# Fitting a minibinder to a HIT domain-containing protein

How does a small protein grip a surface where oily side chains lie among charged ones, mostly on loops? It has to cover the nonpolar patches while leaving the polar groups with water or a suitable partner. That is the problem posed by this site on a bacterial HIT domain-containing protein. Every structure and binding effect described here comes from computation, and none has been measured.

The target sequence is: MKEAPADNIFGKILRRELPSWEIHSDELSYAFLDIFPQSEGHTLVIPRSYSENILECSTEELAACMATVRRLMPAVRRAMGAGGITVLTNTGIEAGQSVPYLHFHIIPRHGSDKVSLYTPGAMLQEEDARRIQQAIRAELH

The 65-residue starting binder is: MTEFKKLEKKYQKVAKKELKKKGIEVEEDNILLFIDGDIVKAFALDSKKPKVIGEMEFTKSDVDN

Backbone model:
Amino acid sequence: MKEAPADNIFGKILRRELPSWEIHSDELSYAFLDIFPQSEGHTLVIPRSYSENILECSTEELAACMATVRRLMPAVRRAMGAGGITVLTNTGIEAGQSVPYLHFHIIPRHGSDKVSLYTPGAMLQEEDARRIQQAIRAELH
Amino acid sequence: MTEFKKLEKKYQKVAKKELKKKGIEVEEDNILLFIDGDIVKAFALDSKKPKVIGEMEFTKSDVDN
């Protein structure tokens, strides 16, 4: 079990040095309400073993978190009367990661909500697609 | 120490100092940051209840220079 830095906010929640609104707790994961919700019922799921982001997370820890997310999604959806659920995780400050502890967001969605998580961009042009495809595949060692 | 962690500590220190000027005492590591472009929003967390006891914002430009 990898420990978070002593000053990490989610590490402090797991150690009960900061309070939280608990939704779920097991040996591998912890889930609690986001106190700055994008929508009512916005829930966070974190691994108990520390990873700063998904890139540092072991396959086993990732699978445990995803099992918890999957279990909680219908409960959150039904409790909030939501039409759907957005699940996401942010990696890095520029992606909007607020705490350097891996967390998955479960965000209830309604047709009338003001959550702006996806807006289609311009259609991808063929020349750009070929260049981008080649560039990304070249980084897959 | 990661670049994220260095920035976090730096901005928490700034926020603690500014919150103290507003009469809000909080430990640095009880300050939650939301960073969006040049804007840093800081929220002081209560140690007993899951609520905010203070907030402030500043720009990276004002701090990093």
């Amino acid at each position: 079990m990898k420990e978070a830095p002593a000053d990490n906010i989610f590490g402090k929640i797991l150690r009960r040095e900061l309070p939280s609104w608990e939704i779920h707790s097991d040996e591998l994961s912890y889930a609690f309400l986001d106190i700055f919700p994008q929508s009512e019922g916005h829930t966070l799921v974190i691994p108990r073993s520390y990873s700063e982001n998904i890139l540092e997370c072991s396959t086993e820890e990732l699978a445990a978190c995803m099992a918890t997310v999957r279990r909680l999604m219908p409960a959150v959806r039904r409790a909030m009367g939501a039409g759907g659920i957005t699940v996401l995780t942010n990696t890095g400050i520029e992606a909007g990661q607020s705490v350097p502890y891996l967390h998955f967001h479960i965000i209830p969605r309604h047709g009338s909500d003001k959550v702006s998580l996806y807006t289609p961009g311009a259609m991808l042009q063929e020349e750009d697609a070929r260049r981008i495809q080649q560039a990304i595949r070249a980084e897959l060692h | 120490m990661t670049e994220f962690k260095k920035l976090e500590k730096k901005y928490q220190k700034v926020a603690k100092k500014e919150l103290k000027k507003k009469g809000i005492e909080v430990e640095e590591d009880n300050i939650l940051l939301f960073i969006d472009g040049d804007i840093v929003k800081a929220f002081a967390l209560d140690s007993k209840k899951p609520k905010v006891i203070g907030e402030m914002e500043f720009t990276k430009s004002d701090v990093d220079n």

Mutations are always in the binder, and each design is built on the running best, initially the starting sequence.

## The binder's strands and the loop after them

Does F43→L increase binding, decrease it or leave it unchanged? Predicted binding decreases sharply. On the binder's second strand, leucine still rests against target F36, as phenylalanine does, but binder L32 and V52 lose their hold on that residue. The broad ring may help organize a nonpolar cluster around F36.

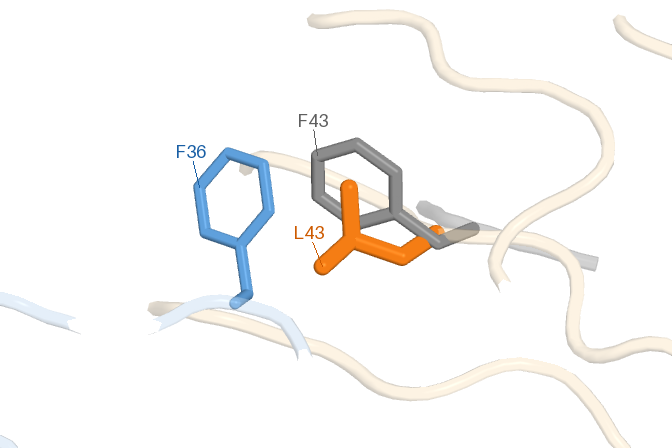
Binder F43→L beside target F36, with the old side chain gray, the new one orange and the target's residues blue. These views use one predicted model apiece and draw its polar contacts as dashes; some don't hold up in repeat predictions, and the text doesn't count them.

Does K9→E/L32→F/F34→H/I35→M weaken the interaction? Yes, the modelled interaction is weaker. In the binder's first helix, a salt bridge to target D7 becomes a pairing of like charges. On its first strand, F32 extends the contact with target I9 and F36 to S98 and V99, and M35 stays on target I93. Binder H34 hydrogen-bonds to S98 but gives up the packing on F36. That trade may be costly, though the mutations cannot be judged separately here.

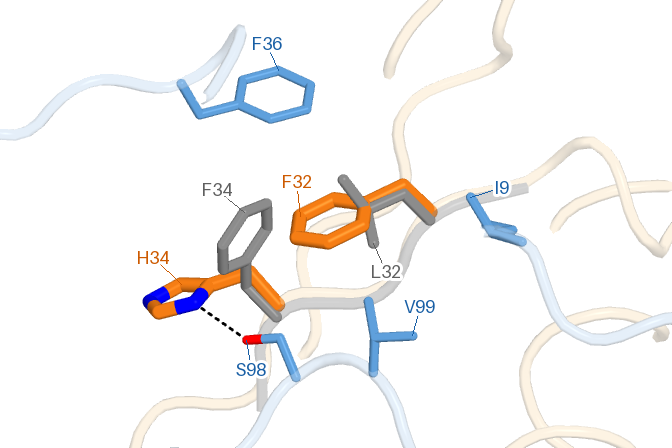
Binder L32→F and F34→H with target I9, F36, S98 and V99.

How does the F43→D variant bind compared with the running best? It is predicted to bind far more weakly. Aspartate still touches target F36, and binder L32 and L45 even gain contacts. A small, charged side chain is probably a poor partner for an aromatic face, whatever its neighbours pick up.

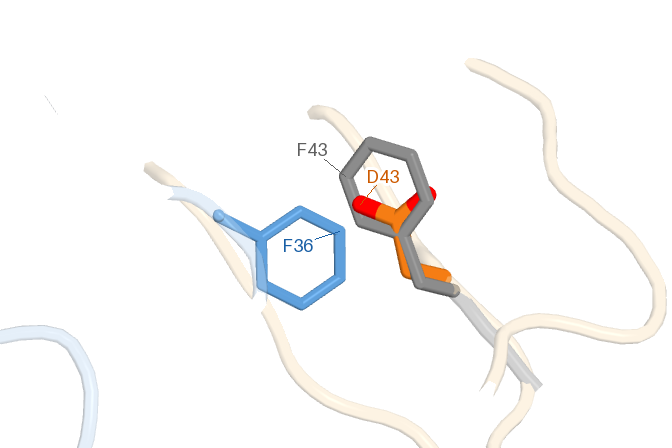
Binder F43→D beside target F36.

Which way does S47→I move binding? The prediction falls steeply. The original serine, in a binder loop, only grazes target E17, L18 and P19. With isoleucine, no reliable bound arrangement emerges, so any explanation is tentative: a side chain that branches next to the backbone may not suit this loop.

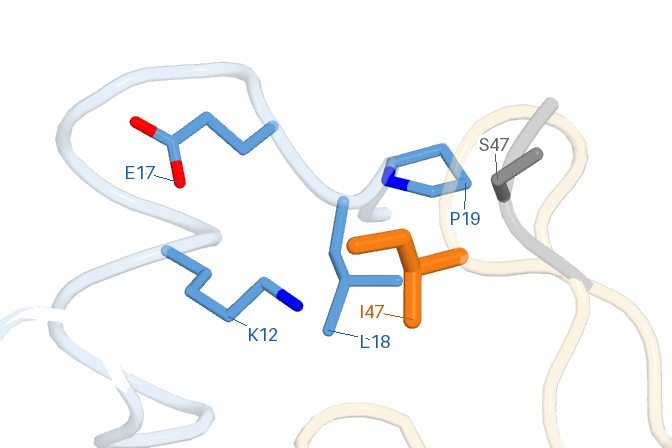
Binder S47→I, with the variant laid onto the earlier design's pose, near target K12, E17, L18 and P19.

Is the interaction weakened by F43→Y? No, it is predicted to be essentially unaffected. Tyrosine lies against target F36 just as phenylalanine does. Set beside leucine and aspartate, this suggests that the ring matters and a hydroxyl is tolerated. The running best keeps F43.

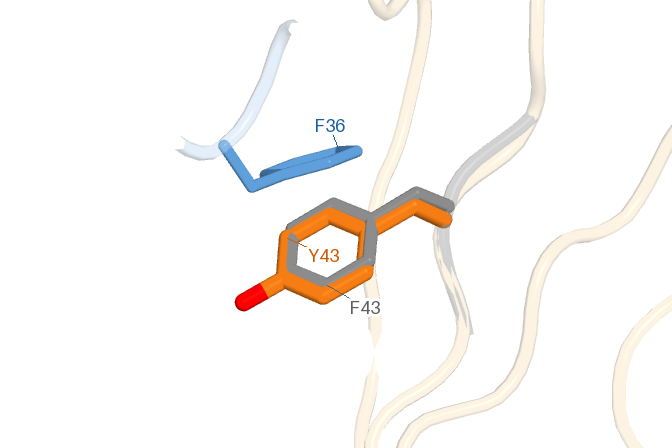
Binder F43→Y beside target F36.

## The first helix and the target's acidic residues

How does K9→E alone compare with the running best? Its computed binding is about the same. The salt bridge to target D7 gives way to neighbouring negative charges at little apparent cost, perhaps because water screens them. The earlier loss with four mutations therefore probably involves the strand changes. K9 stays.

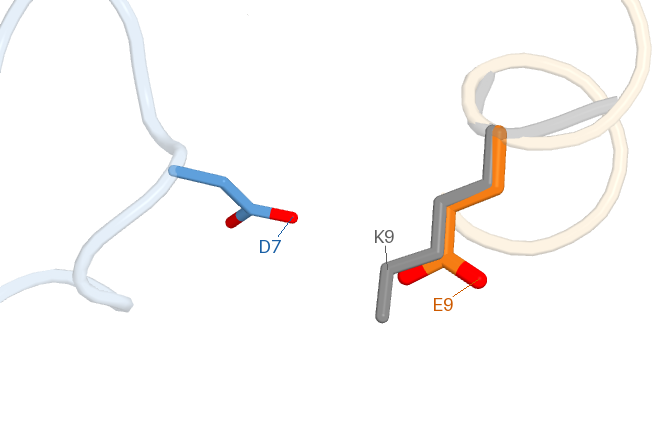
Binder K9→E beside target D7.

Does K5→E raise binding, lower it or leave it alone? It raises predicted binding. Lysine at this helix position merely brushes target P5 and D7, whereas glutamate hydrogen-bonds to target Y50, despite sitting near the like-charged target E52. Binder F4 also reaches E52, and binder D29 gains a backbone hydrogen bond with target K12. These gains may together outweigh the repulsion. This design becomes the running best.

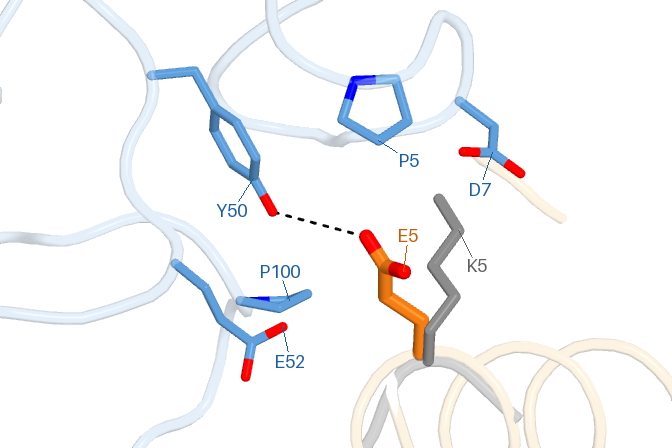
Binder K5→E with target P5, D7, Y50, E52 and P100.

## Around target F36, I9 and K12

Does V52→A loosen the interaction? No, the modelled interaction tightens. Valine in this binder loop presses on target F36, while alanine hardly reaches it. Binder F4 also leaves target E52, and binder N30 and L45 leave target L18. These lost contacts do not explain the gain. A52 joins E5 in the running best.

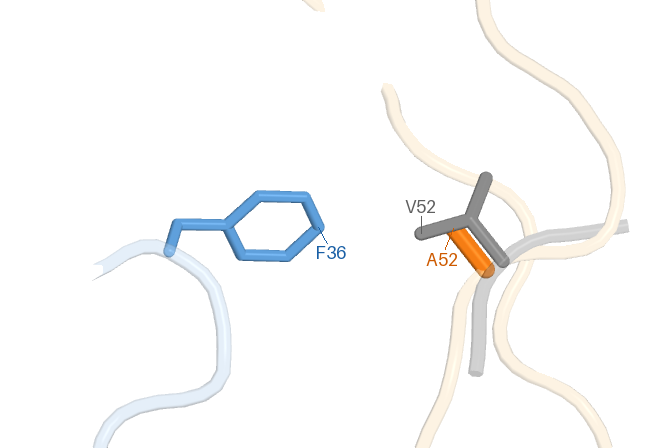
Binder V52→A beside target F36.

How well does the I31→A variant bind? Far more weakly than the running best, in the prediction. Both side chains scarcely meet target I9. Nearby, however, binder D29 loses its packing on target D7 and K12 and its backbone bond to K12, which binder E28 now makes instead. I31 may support the binder's first strand and so position the loop before it.

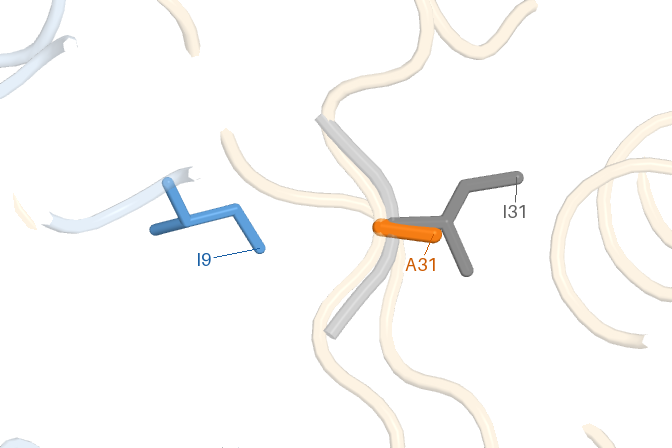
Binder I31→A near target I9.

What does K9→R/F43→R/S47→V/A52→V do to binding? Predicted binding drops a long way. Binder R9 retains the salt bridge to target D7, R43 and V52 touch target F36, and V47 remains at the fringe of target E17, L18 and P19. Binder D29 stops packing on target K12. Losing the ring at 43, branching at 47 and undoing A52 all echo earlier results, but no single cause is isolated.

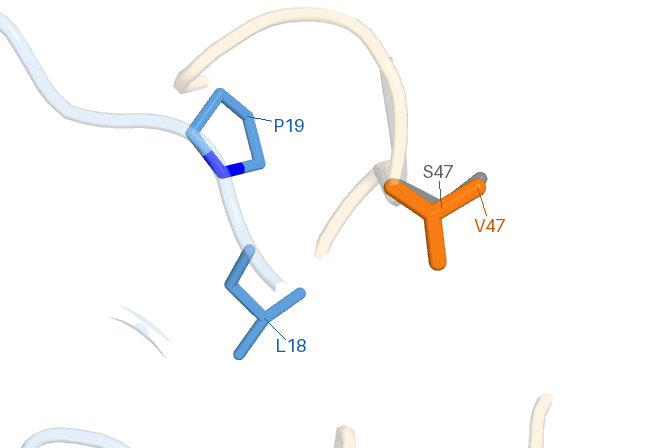
Binder S47→V near target L18 and P19.

Does F43→Y weaken the interaction now that E5 and A52 are present? No, the prediction again hardly moves. Tyrosine preserves the contact with target F36, supporting the idea that either ring serves. F43 is retained.

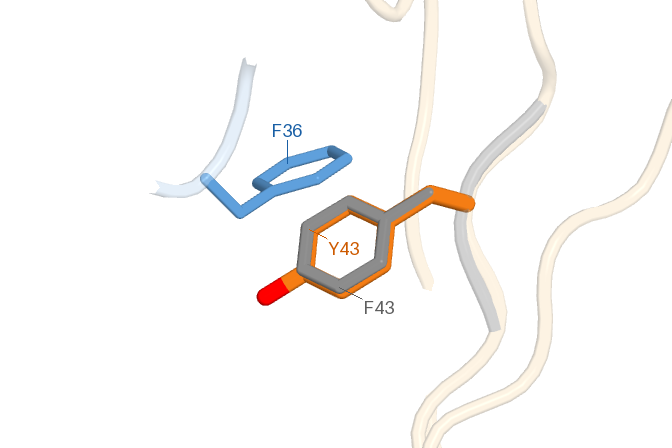
Binder F43→Y against target F36.

## The first helix and the flanking loops

How does E5→Q/L7→E/E8→A/D29→S compare with the running best? It is expected to bind about equally well. Binder Q5 removes the like charge near target E52 and hydrogen-bonds to target Y50, a bond that E5 no longer makes in the running best. Binder E7 still touches target I93, but A8 lets go of target P100. Binder S29 has a hydrogen bond to target K12 in place of the salt bridge. Gains and losses may cancel, or each may be small. None of these mutations is adopted here.

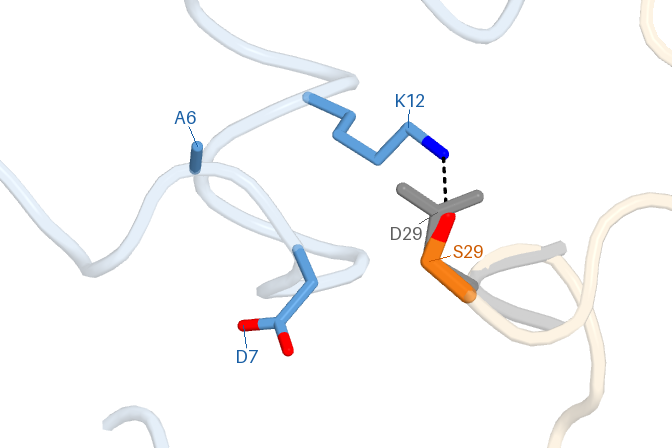
Binder D29→S with target A6, D7 and K12.

Is binding increased, decreased or unchanged by F4→Y/L33→V/F34→K/F43→E? It is predicted to decrease. Binder Y4 keeps phenylalanine's seat on target I93, Q97 and P100 and adds hydrogen bonding to the target backbone at Q97, S98 and V99. Binder position 33 stays marginal, K34 largely withdraws from target F36 and S98, and E43 puts a charge against F36. Replacing both strand rings plausibly outweighs any benefit from tyrosine.

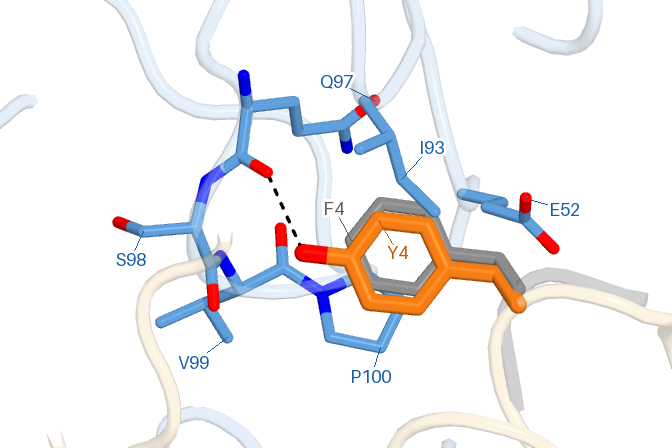
Binder F4→Y with target E52, I93, Q97, S98, V99 and P100.

Does P50→I weaken the interaction? Yes, severely, according to the prediction. The binder's proline nestles against target P19, S20 and W21, and its rigid ring may both shape its own loop and fit that surface. The isoleucine variant cannot be placed with confidence, so its contacts are unknown.

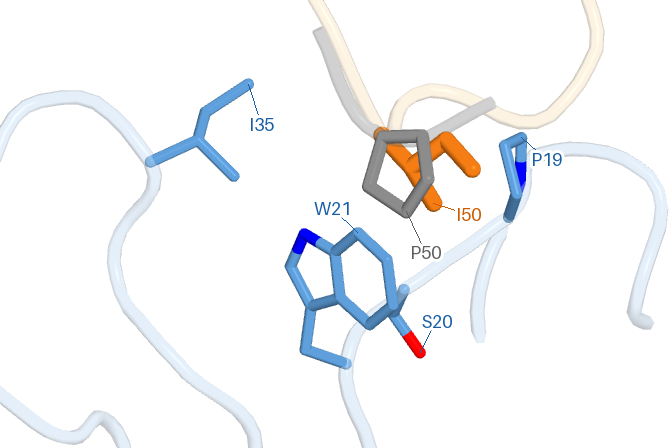
Binder P50→I, with the variant laid onto the earlier design's pose, near target P19, S20, W21 and I35.

How does F4→K/F34→S/F43→Y/V63→I bind relative to the running best? Much more weakly, as modelled. Binder K4 abandons the packing on target I93, Q97 and P100, S34 leaves target F36, and T2 loses target E52. Binder Y43 still meets F36, while position 63, in the second helix, has no lasting target contact before or after. Since F43→Y alone is neutral, the missing rings at 4 and 34 are the likeliest causes.

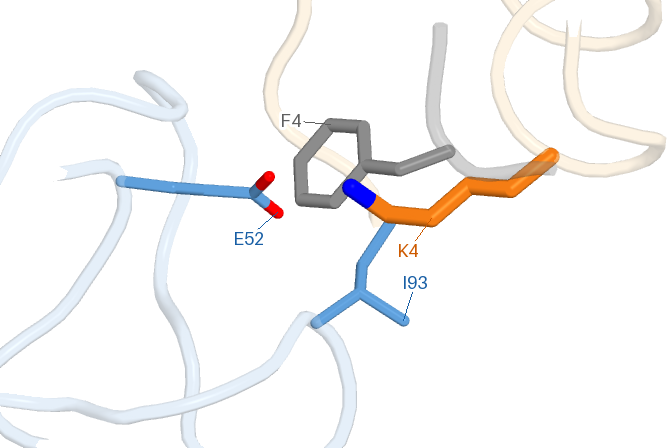
Binder F4→K, with the old binder laid onto the new pose, near target E52 and I93.

Which way does K49→Q shift binding? Predicted binding is essentially unchanged. Either side chain in this binder loop only skims target P19, so the charge seems to contribute little. K49 remains.

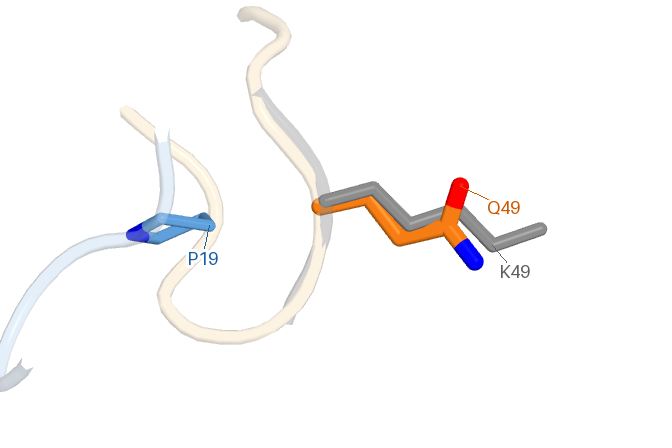
Binder K49→Q near target P19.

Does F4→W/D29→Y/F34→L/F43→S weaken the interaction? Yes, the computed loss is large. Binder W4 keeps target I93 and P100, exchanging Q97 for E52 and S98. Binder Y29 loses the links to target D7 and K12, while L34 and S43 touch target F36 without offering it a ring. New contacts from binder N30 and I35 apparently fail to compensate, and the blame cannot be divided among the mutations.

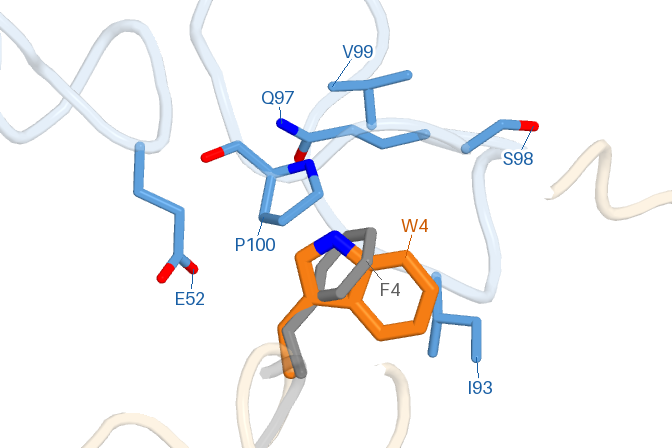
Binder F4→W with target E52, I93, Q97, S98, V99 and P100.

How does D29→N alone compare with the running best? Its predicted binding is much the same. Asparagine keeps the packing on target D7 and K12 and the backbone bond to K12, and replaces the salt bridge with a hydrogen bond. A compact polar residue seems sufficient here, even without a charge. The running best is unchanged.

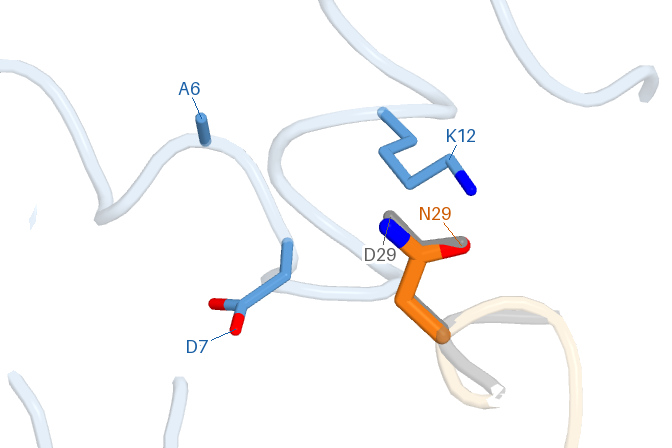
Binder D29→N with target A6, D7 and K12.

Does L7→I/D29→S/I31→V/S47→P increase binding, decrease it or leave it unchanged? Predicted binding increases. Binder I7 stays on target I93. Binder S29 gives up the salt bridge and packing with target K12 but hydrogen-bonds to it, preserving the backbone bond too. Binder V31 and P47 remain at the edge of the interface. The contacts offer no clear explanation. Proline may stiffen its loop, and valine may supply support that alanine lacks, but none of these mutations is tested alone. All four are carried forward.

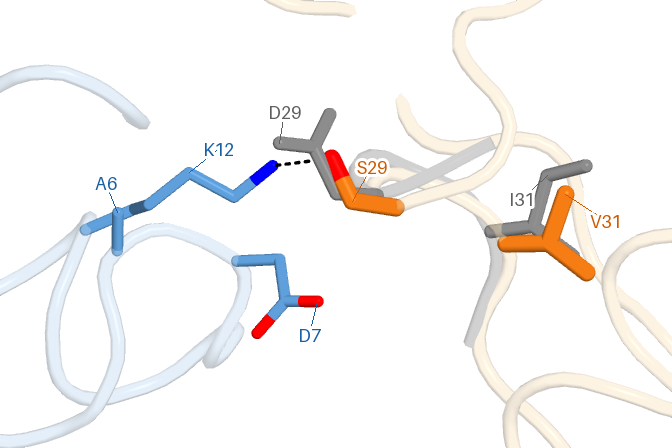
Binder D29→S and I31→V with target A6, D7 and K12.

## The whole interface

This last design is the best overall. It carries K5→E/L7→I/D29→S/I31→V/S47→P/V52→A, has a confidently modelled interface and is predicted to bind far better than the starting binder.

Its sequence is: MTEFEKIEKKYQKVAKKELKKKGIEVEESNVLLFIDGDIVKAFALDPKKPKAIGEMEFTKSDVDN

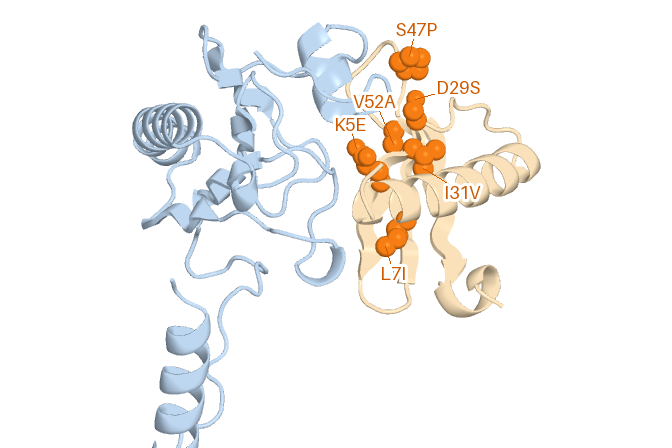
The final complex, with the target pale blue, the binder pale orange and the side chains that differ from the start shown as orange spheres.

So what does this target want? The predictions favor aromatic cover for target F36: phenylalanine or tyrosine at binder 43 and, on the evidence of combined mutations only, phenylalanine at 34. Binder L32 and L45 cover target I9 alongside. The same indirect kind of evidence favors keeping F4 against target I93, Q97 and P100, with I7 and I35 also on I93. Binder P50 is favored against target P19, S20 and W21.

Around that centre, the predictions favor a small hydrogen-bonding residue at binder 29 facing target K12, glutamate over lysine at 5, alanine over valine at 52, and isoleucine or valine at 31. Serine or proline suits 47, and the salt bridges from 9 and 29 each appear dispensable. They disfavor nonaromatic residues at 43, alanine at 31, and isoleucine at 47 or 50.